Designing a minibinder for an EssD-like domain protein

The target is the type VII secretion system protein EssD-like domain-containing protein of Rathayibacter toxicus.

Target sequence: MAGEFDYIYTTDANGFISRFHADELHLTERDERLRHNPNTPGKEPDDHAGHLAGDRFGGSPDLDNLVSQLKDVNLSKYKKIENEWARALDPKQPGGPKKVEVDVKITNDPATGRPIEFQVEYKIGEDYFKKTIPNS

Starting binder sequence: MKWRIVAFLRIIDPDGKRYVIVLAKNPKGRYLLLFVALDGPEIEFTRVKAKNAEEALEKGKRMKKNIEKEPTEEEIEEARRRAERLLRRYYGR

Structure prediction before any mutation:
């Protein structure tokens, strides 16, 4: 079930993932959580292998969808944004589900491929948002 | 899971930017589209559901609003080298 949806990824001049784009984000129909590859580029001791498109969005468990994120970025700062997406996509929310478009741009350390910063842009229905998350 | 390159197609987007589509297939019959930029270092890629290679390539052409041209041997070799490196880095082997 890897890569359930047609999400788009881009590599930079050094071959590291530098962008994730979803024209439309979706909730997965899977009940089970997929095991993912923990060996992300430039991983440091306090990093997690963090999903660009979380498992609940049908994101791939392969390294194409995974980056080295500080634990707090993965479990809090990025996750809070993912929770906004999940709530917007919930078919049971008041007013019904809304379309979510996502574009995440990643500045990587050119030597290691470890992300320095995430620029997360997203549109929920007609509302536009931009968040900058340092990976420090 | 091992991806094998099965097709190449040269495209030019409306802005005149040149790409080679490199189409890869895995043993389960799933396809990966790689848009290898010839005018820059980037590779954009996505998994695609398709019945066959022709349908997968048509989906890639629509994503870039393509004016189709046959690739040169030099373009194929460059795109193959870059795509194989990406596949090795992100999908093993």
């Amino acid at each position: 079930m890897a890569g359930e949806f047609d999400y788009i990824y881009t590599t930079d001049a050094n071959g590291f993932i530098s962008r994730f784009h979803a024209d439309e984000l979706h909730l997965t129909e899977r009940d089970e959580r997929l095991r993912h590859n923990p060996n992300t580029p430039g991983k440091e001791p306090d990093d997690h292998a963090g999903h660009l498109a979380g498992d609940r969005f049908g994101g791939s468990p392969d390294l194409d969808n995974l980056v080295s994120q500080l634990k707090d970025v993965n479990l809090s700062k990025y996750k809070k944004i993912e929770n906004e997406w999940a709530r917007a996509l919930d078919p049971k929310q008041p007013g019904g589900p809304k379309k979510v478009e996502v574009d995440v741009k990643i500045t990587n350390d050119p030597a290691t491929g470890r992300p320095i910063e995430f620029q997360v842009e997203y549109k929920i229905g007609e509302d536009y948002f931009k968040k900058t998350i340092p990976n420090s | 899971m091992k991806w094998r390159i099965v097709a190449f197609l040269r495209i030019i987007d409306p802005d005149g930017k040149r790409y080679v589509i490199v189409l890869a297939k895995n043993p389960k019959g799933r396809y990966l589209l790689l848009f290898v930029a010839l005018d820059g270092p980037e590779i954009e890629f996505t998994r695609v559901k398709a019945k066959n290679a022709e349908e997968a390539l048509e989906k890639g052409k629509r994503m870039k609003k393509n004016i189709e041209k046959e690739p040169t041997e030099e373009e194929i070799e460059e795109a193959r080298r870059r795509a194989e490196r990406l596949l090795r880095r992100y999908y093993g082997r």

All structures and binding effects here are computed predictions, and none has been measured.

1. How does the starting binder respond to L9E in strand 1 with E44M and T46V in strand 4? The candidate ranks about level with it, so the start remains the template, the best design so far. M44 lies against target I8, as E44 does. V46 gives up threonine's hydrogen bond to the target Y7 backbone and packs against target F5, D6 and I8. Position 9 has no lasting target contact in either form.

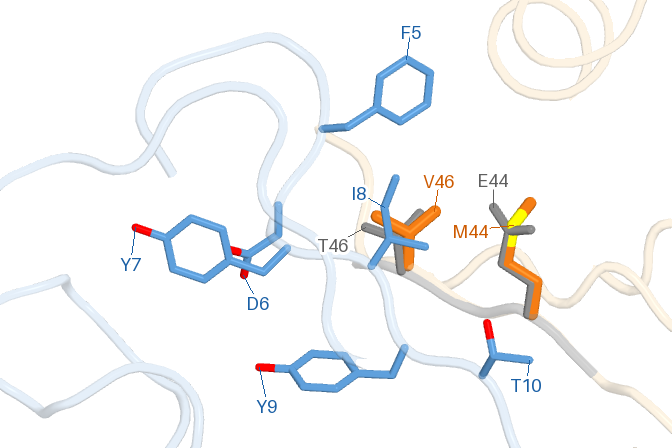
T46V and E44M beside target F5 through T10, with old side chains gray, new ones orange and target residues blue. Only one of the repeated predictions is pictured each time, with dashes for its possible hydrogen bonds; only those that persist from model to model count as bonds in the text.

2. What happens with E44M and T46V alone? This candidate ranks higher and becomes the template. Both nonpolar side chains meet target I8, and V46 also reaches target F5 and D6. Binder R47 gains backbone pairing with target D6 and binder V48 settles against target F5, suggesting that a hydrophobic face helps extend the strand pairing. Only L9E separates this candidate from the previous one, so that glutamate apparently cancels the gain, perhaps by disturbing the binder's fold.

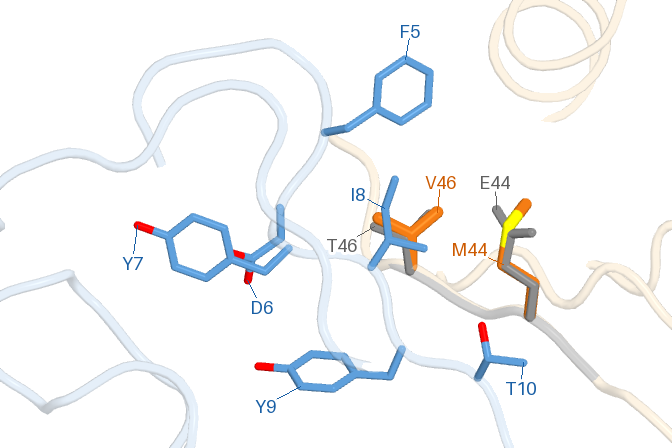
T46V and E44M with target residues F5 through T10.

3. What follows from V46A and R47E, neighbors in strand 4? The result is far inferior by the score. A46 keeps target I8 but loses F5 and D6. E47 forfeits arginine's salt bridges to target D62 and D64, its hydrogen bond to target S60 and its backbone pairing with target D6. A negative charge probably suits this acidic patch poorly, though the smaller residue at 46 may share the blame.

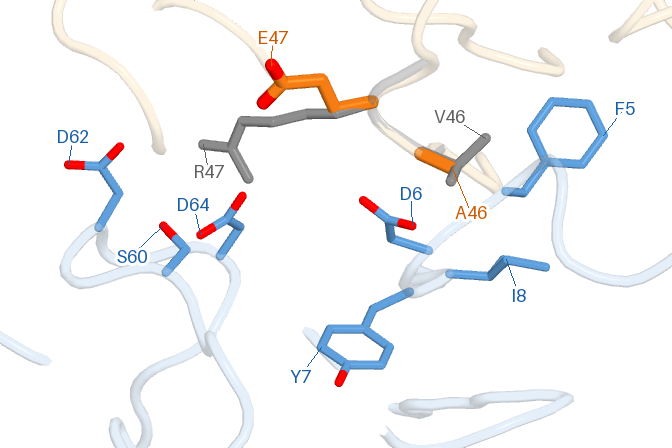
R47E and V46A with target F5 through I8, S60, D62 and D64.

4. How does M63L in helix 1 fare alongside Y90F and Y91W in helix 2? The ranking is essentially unchanged, and the template stays. Binder L63 retains target F5 but not I8. F90 still packs against target I17 and L63, though it lacks tyrosine's hydrogen bonds to the target G15 and I17 backbone. W91 stays against target D62 and D64, with its hydrogen bond moving from D64 to D62. Large aromatic rings seem able to stand in for the tyrosines.

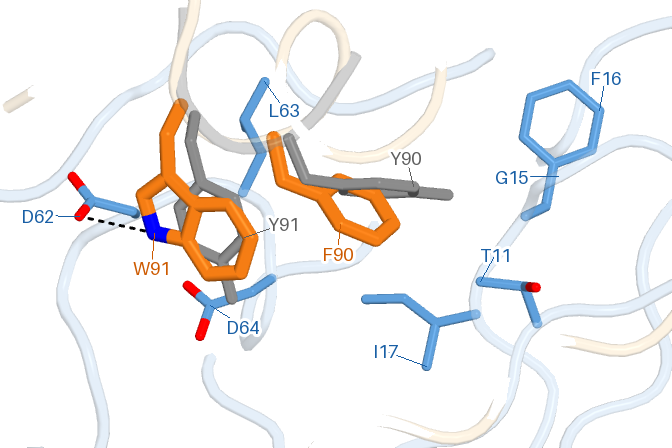
Y90F and Y91W with target T11, G15 through I17 and D62 through D64.

5. What is the effect of R4E, K25E and K69L, in strands 1, 2 and 5? The candidate ranks higher, and all three mutations enter the template. None of these positions touches the target steadily, before or after, and binder K49 even loses a hydrogen bond to target M1. The contacts do not explain the gain.

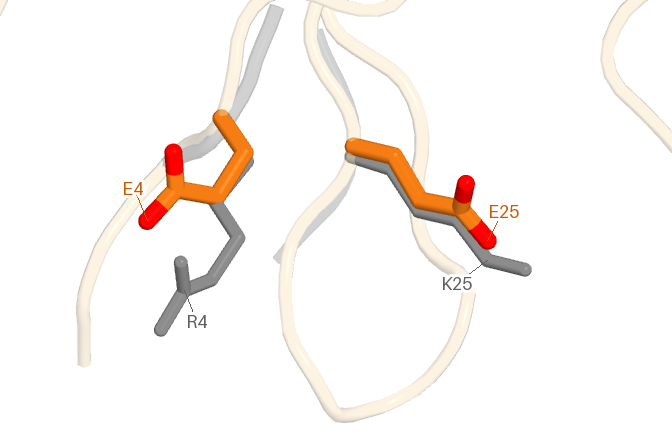
R4E and K25E, with no target residue close enough to draw.

6. Where do V46I in strand 4 and R89W in helix 2 leave the design? It ranks far lower than the template. I46 touches target D6, Y7 and I8 but loses F5. R89 hydrogen-bonds to the target G15 backbone and rests on target F16, whereas W89 lies against the binder's own P41. Losing that hold on the target loop may matter, as may a poorer fit at 46.

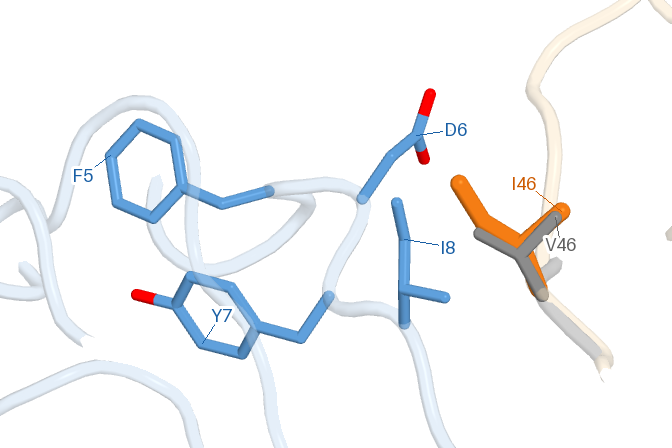
V46I with target F5, D6, Y7 and I8.

7. What comes of P41E in the loop before strand 4, paired with I43Y in that strand? By the score, the candidate is much inferior. E41 still touches target A13, and Y43 keeps the backbone bonds to target T11 while adding packing there. Farther along, however, binder V46 loses target F5 and binder R47 unpairs from target D6. Replacing the rigid proline or adding a bulky ring may shift the strand.

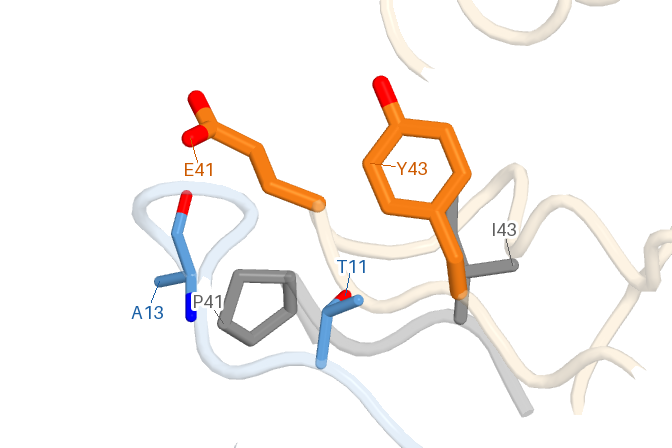
I43Y and P41E with target T11 and A13.

8. How do E4K and L9A, both in strand 1 of the binder, compare with the template? They rank higher and are carried forward. Neither position holds a steady target contact, so the interface offers no explanation. Position 4 is positive again, as at the start, and alanine shrinks position 9 without adding the charge tried earlier. Either could act through the binder's fold.

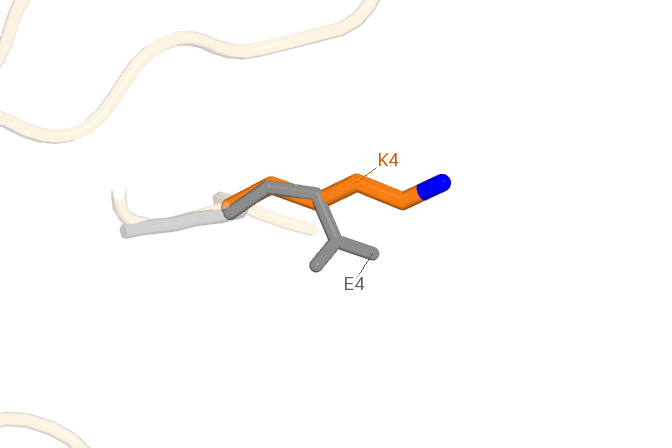
E4K, with no target residue near enough to show.

9. What do P41F in the loop and V46R in strand 4 bring? The candidate ranks lower. F41 touches target A13 just as proline does. R46 forms a salt bridge and a hydrogen bond with target D6 and keeps I8, but leaves F5. Binder V48 also loses target F5, and the backbone pairing of binder R47 disappears. The new charge pair may be a poor trade for compact hydrophobic packing, though P41F could also contribute.

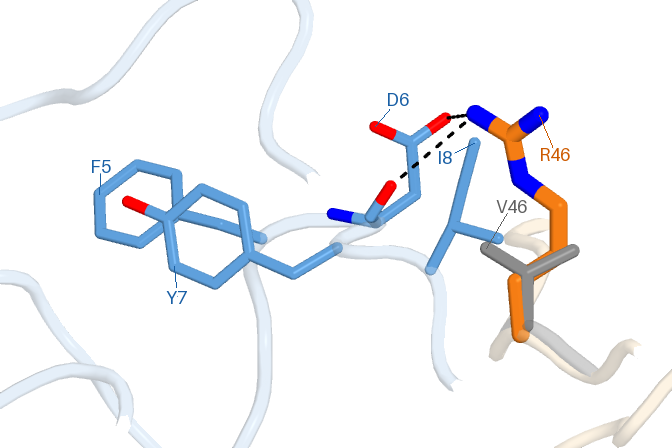
V46R with target F5 through I8.

10. What about R62K and M63K in helix 1, with Y91L in helix 2? This combination is inferior by the score. Binder position 62 has no steady target contact either way. M63 packs against target F5 and I8, while K63 only grazes target D6, plausibly because a charged tip suits that nonpolar surface badly. L91 remains against target D62 and D64 but cannot make tyrosine's hydrogen bond to D64.

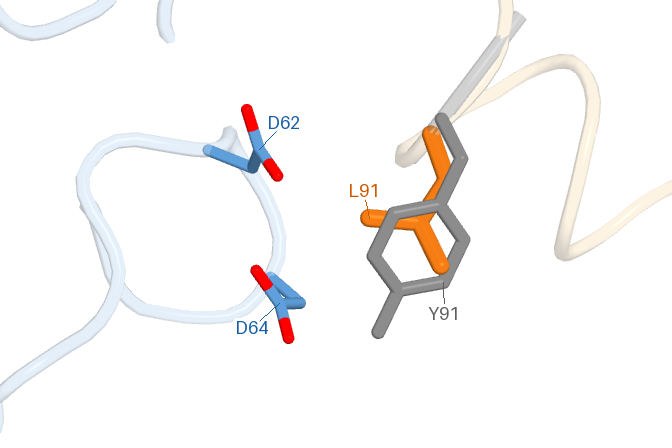
Y91L with target D62 and D64.

11. How does the binder take F45E in strand 4, M63G in helix 1 and Y90F in helix 2? It ranks below the template. E45 keeps backbone pairing with target Y9, but loses the ring's packing on target Y9 and I17 and brings a like charge near target D64. G63 has no side chain to cover target F5 and I8. F90 again packs without hydrogen bonding. Since Y90F also appears in a candidate that holds level, the other two mutations are likelier causes.

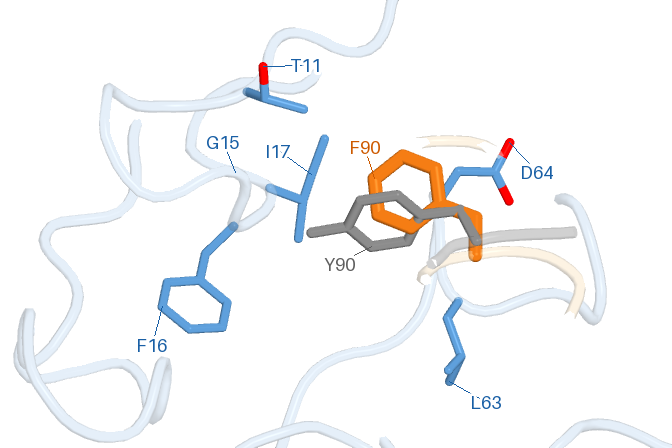
Y90F with target T11, G15, F16, I17, L63 and D64.

12. What results from P41W in the loop, I43N in strand 4 and Y91H in helix 2? The ranking falls much lower. W41 loses proline's contact with target A13. N43 keeps the backbone bonds to target T11 and adds a side-chain hydrogen bond there. H91 hydrogen-bonds to target D62 instead of D64 and packs only on D64. The new polar contacts seem not to offset the lost packing, but no single mutation is isolated.

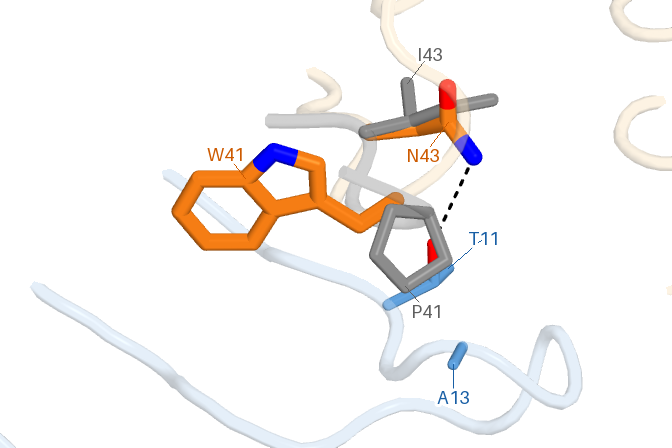
I43N and P41W with target T11 and A13.

13. How do M44A in strand 4 and Y90R in helix 2 perform? Together they are far inferior by the score. A44 is too short to pack against target I8 as methionine does. R90 gains a salt bridge to target D64 and still touches I17, but loses packing on target L63 and the hydrogen bond to the I17 backbone. Reduced hydrophobic cover at both sites probably outweighs the favorable charge.

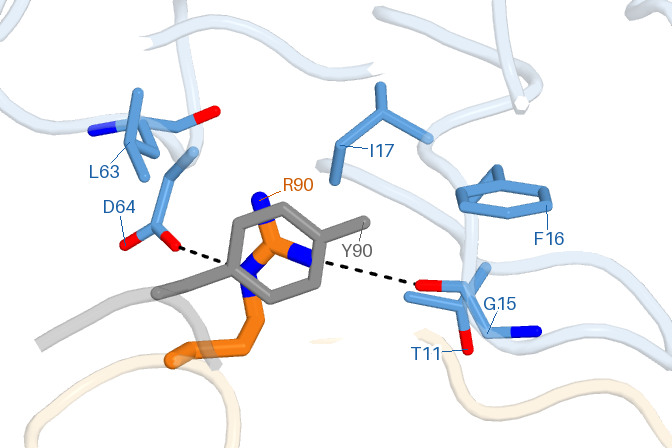
Y90R with target T11, G15 through I17, L63 and D64.

14. Where does a candidate with P41S and V48I, in the loops flanking strand 4, stand? It ranks lower than the template. S41 trades proline's packing on target A13 for a backbone hydrogen bond. I48 touches target F5 as valine does, while binder K49 loses packing on target E4. A more flexible loop could be the cost, but the contacts leave the cause unclear.

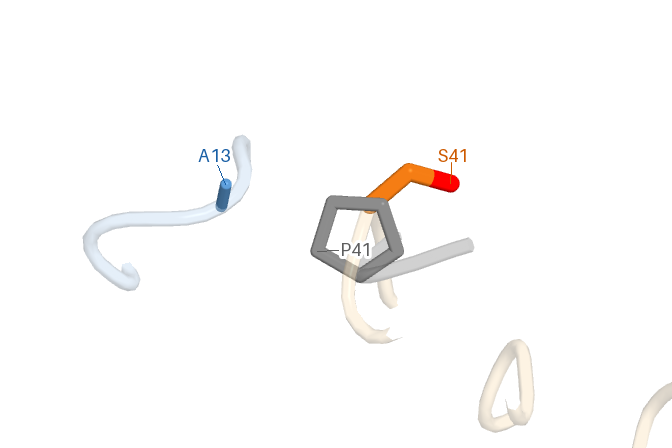
P41S with target A13.

15. What happens when helix 2 receives Y90K and Y91R? The candidate ranks far lower. K90 forms a salt bridge with target D64 but gives up tyrosine's contacts with target G15, I17 and L63. R91 makes no stable contact, where Y91 rests on target D62 and D64. Even beside these acids, positive charge appears to be no substitute for aromatic packing.

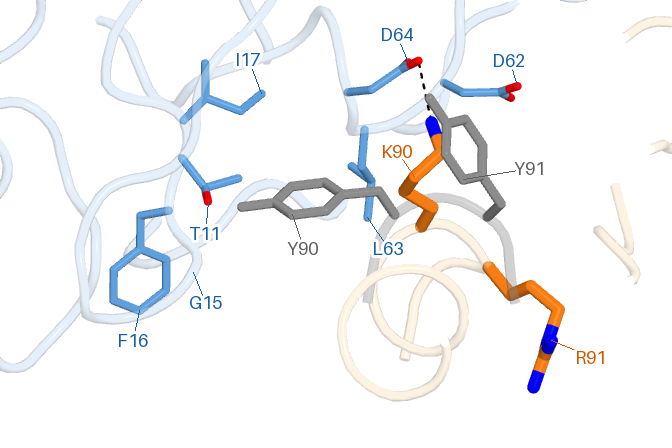
Y90K and Y91R with target T11, G15 through I17 and D62 through D64.

16. What is the outcome of V46A in strand 4 with L86F in helix 2? The score marks it as greatly inferior. F86 packs against target T11, which leucine only brushes. A46 again loses target F5 and D6, and binder R47 and K49 lose backbone pairing with target D6 and E4. Both alanine-46 candidates fall steeply, which points to that mutation, although it is never tried alone.

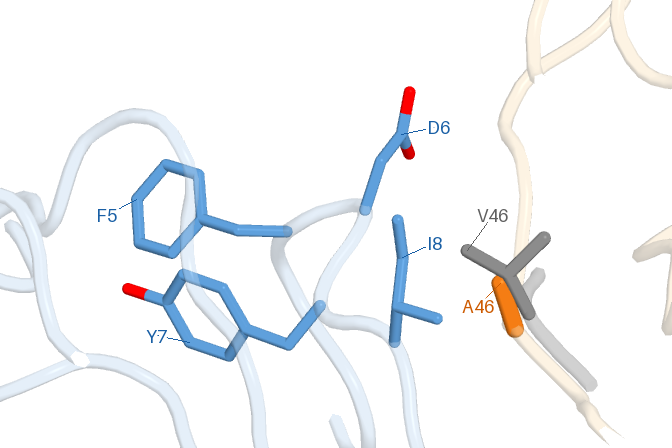
V46A with target F5, D6, Y7 and I8.

The best design overall is candidate 8, which ranks far higher than the start and has a confidently predicted interface. Its net mutations are R4K, L9A, K25E, E44M, T46V and K69L.

Final binder sequence: MKWKIVAFARIIDPDGKRYVIVLAENPKGRYLLLFVALDGPEIMFVRVKAKNAEEALEKGKRMKKNIELEPTEEEIEEARRRAERLLRRYYGR

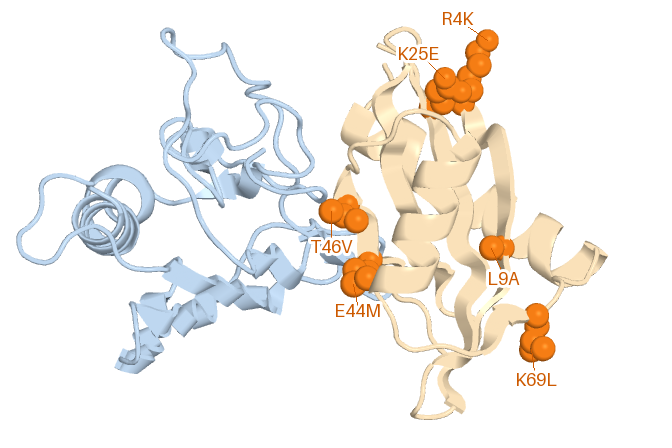
The final complex, with the target pale blue, the binder pale orange and side chains that differ from the start as orange spheres.

The predictions favor a binder whose strand 4 and following loop pair with the target backbone, through binder I43, F45, R47 and K49 opposite target T11, Y9, D6 and E4. Target F5 and I8 appear to want nonpolar partners: methionine at binder positions 44 and 63, and valine at 46 and 48. Binder F45 covers target Y9 and I17, while binder R47 supplies positive charge to target D62 and D64.

In helix 2, the predictions favor arginine at 89 against the target's N14 to F16 loop, and large aromatics at 90 and 91 against target I17 and D62 through D64. Every candidate that replaces binder P41 ranks lower. Changes to avoid include acids at 9, 45 or 47, positive charges at 63, 90 or 91, and shrinking or enlarging V46. Most of these preferences are inferred from mutations made in combination, but together they suggest that a new salt bridge seldom repays lost packing and strand pairing.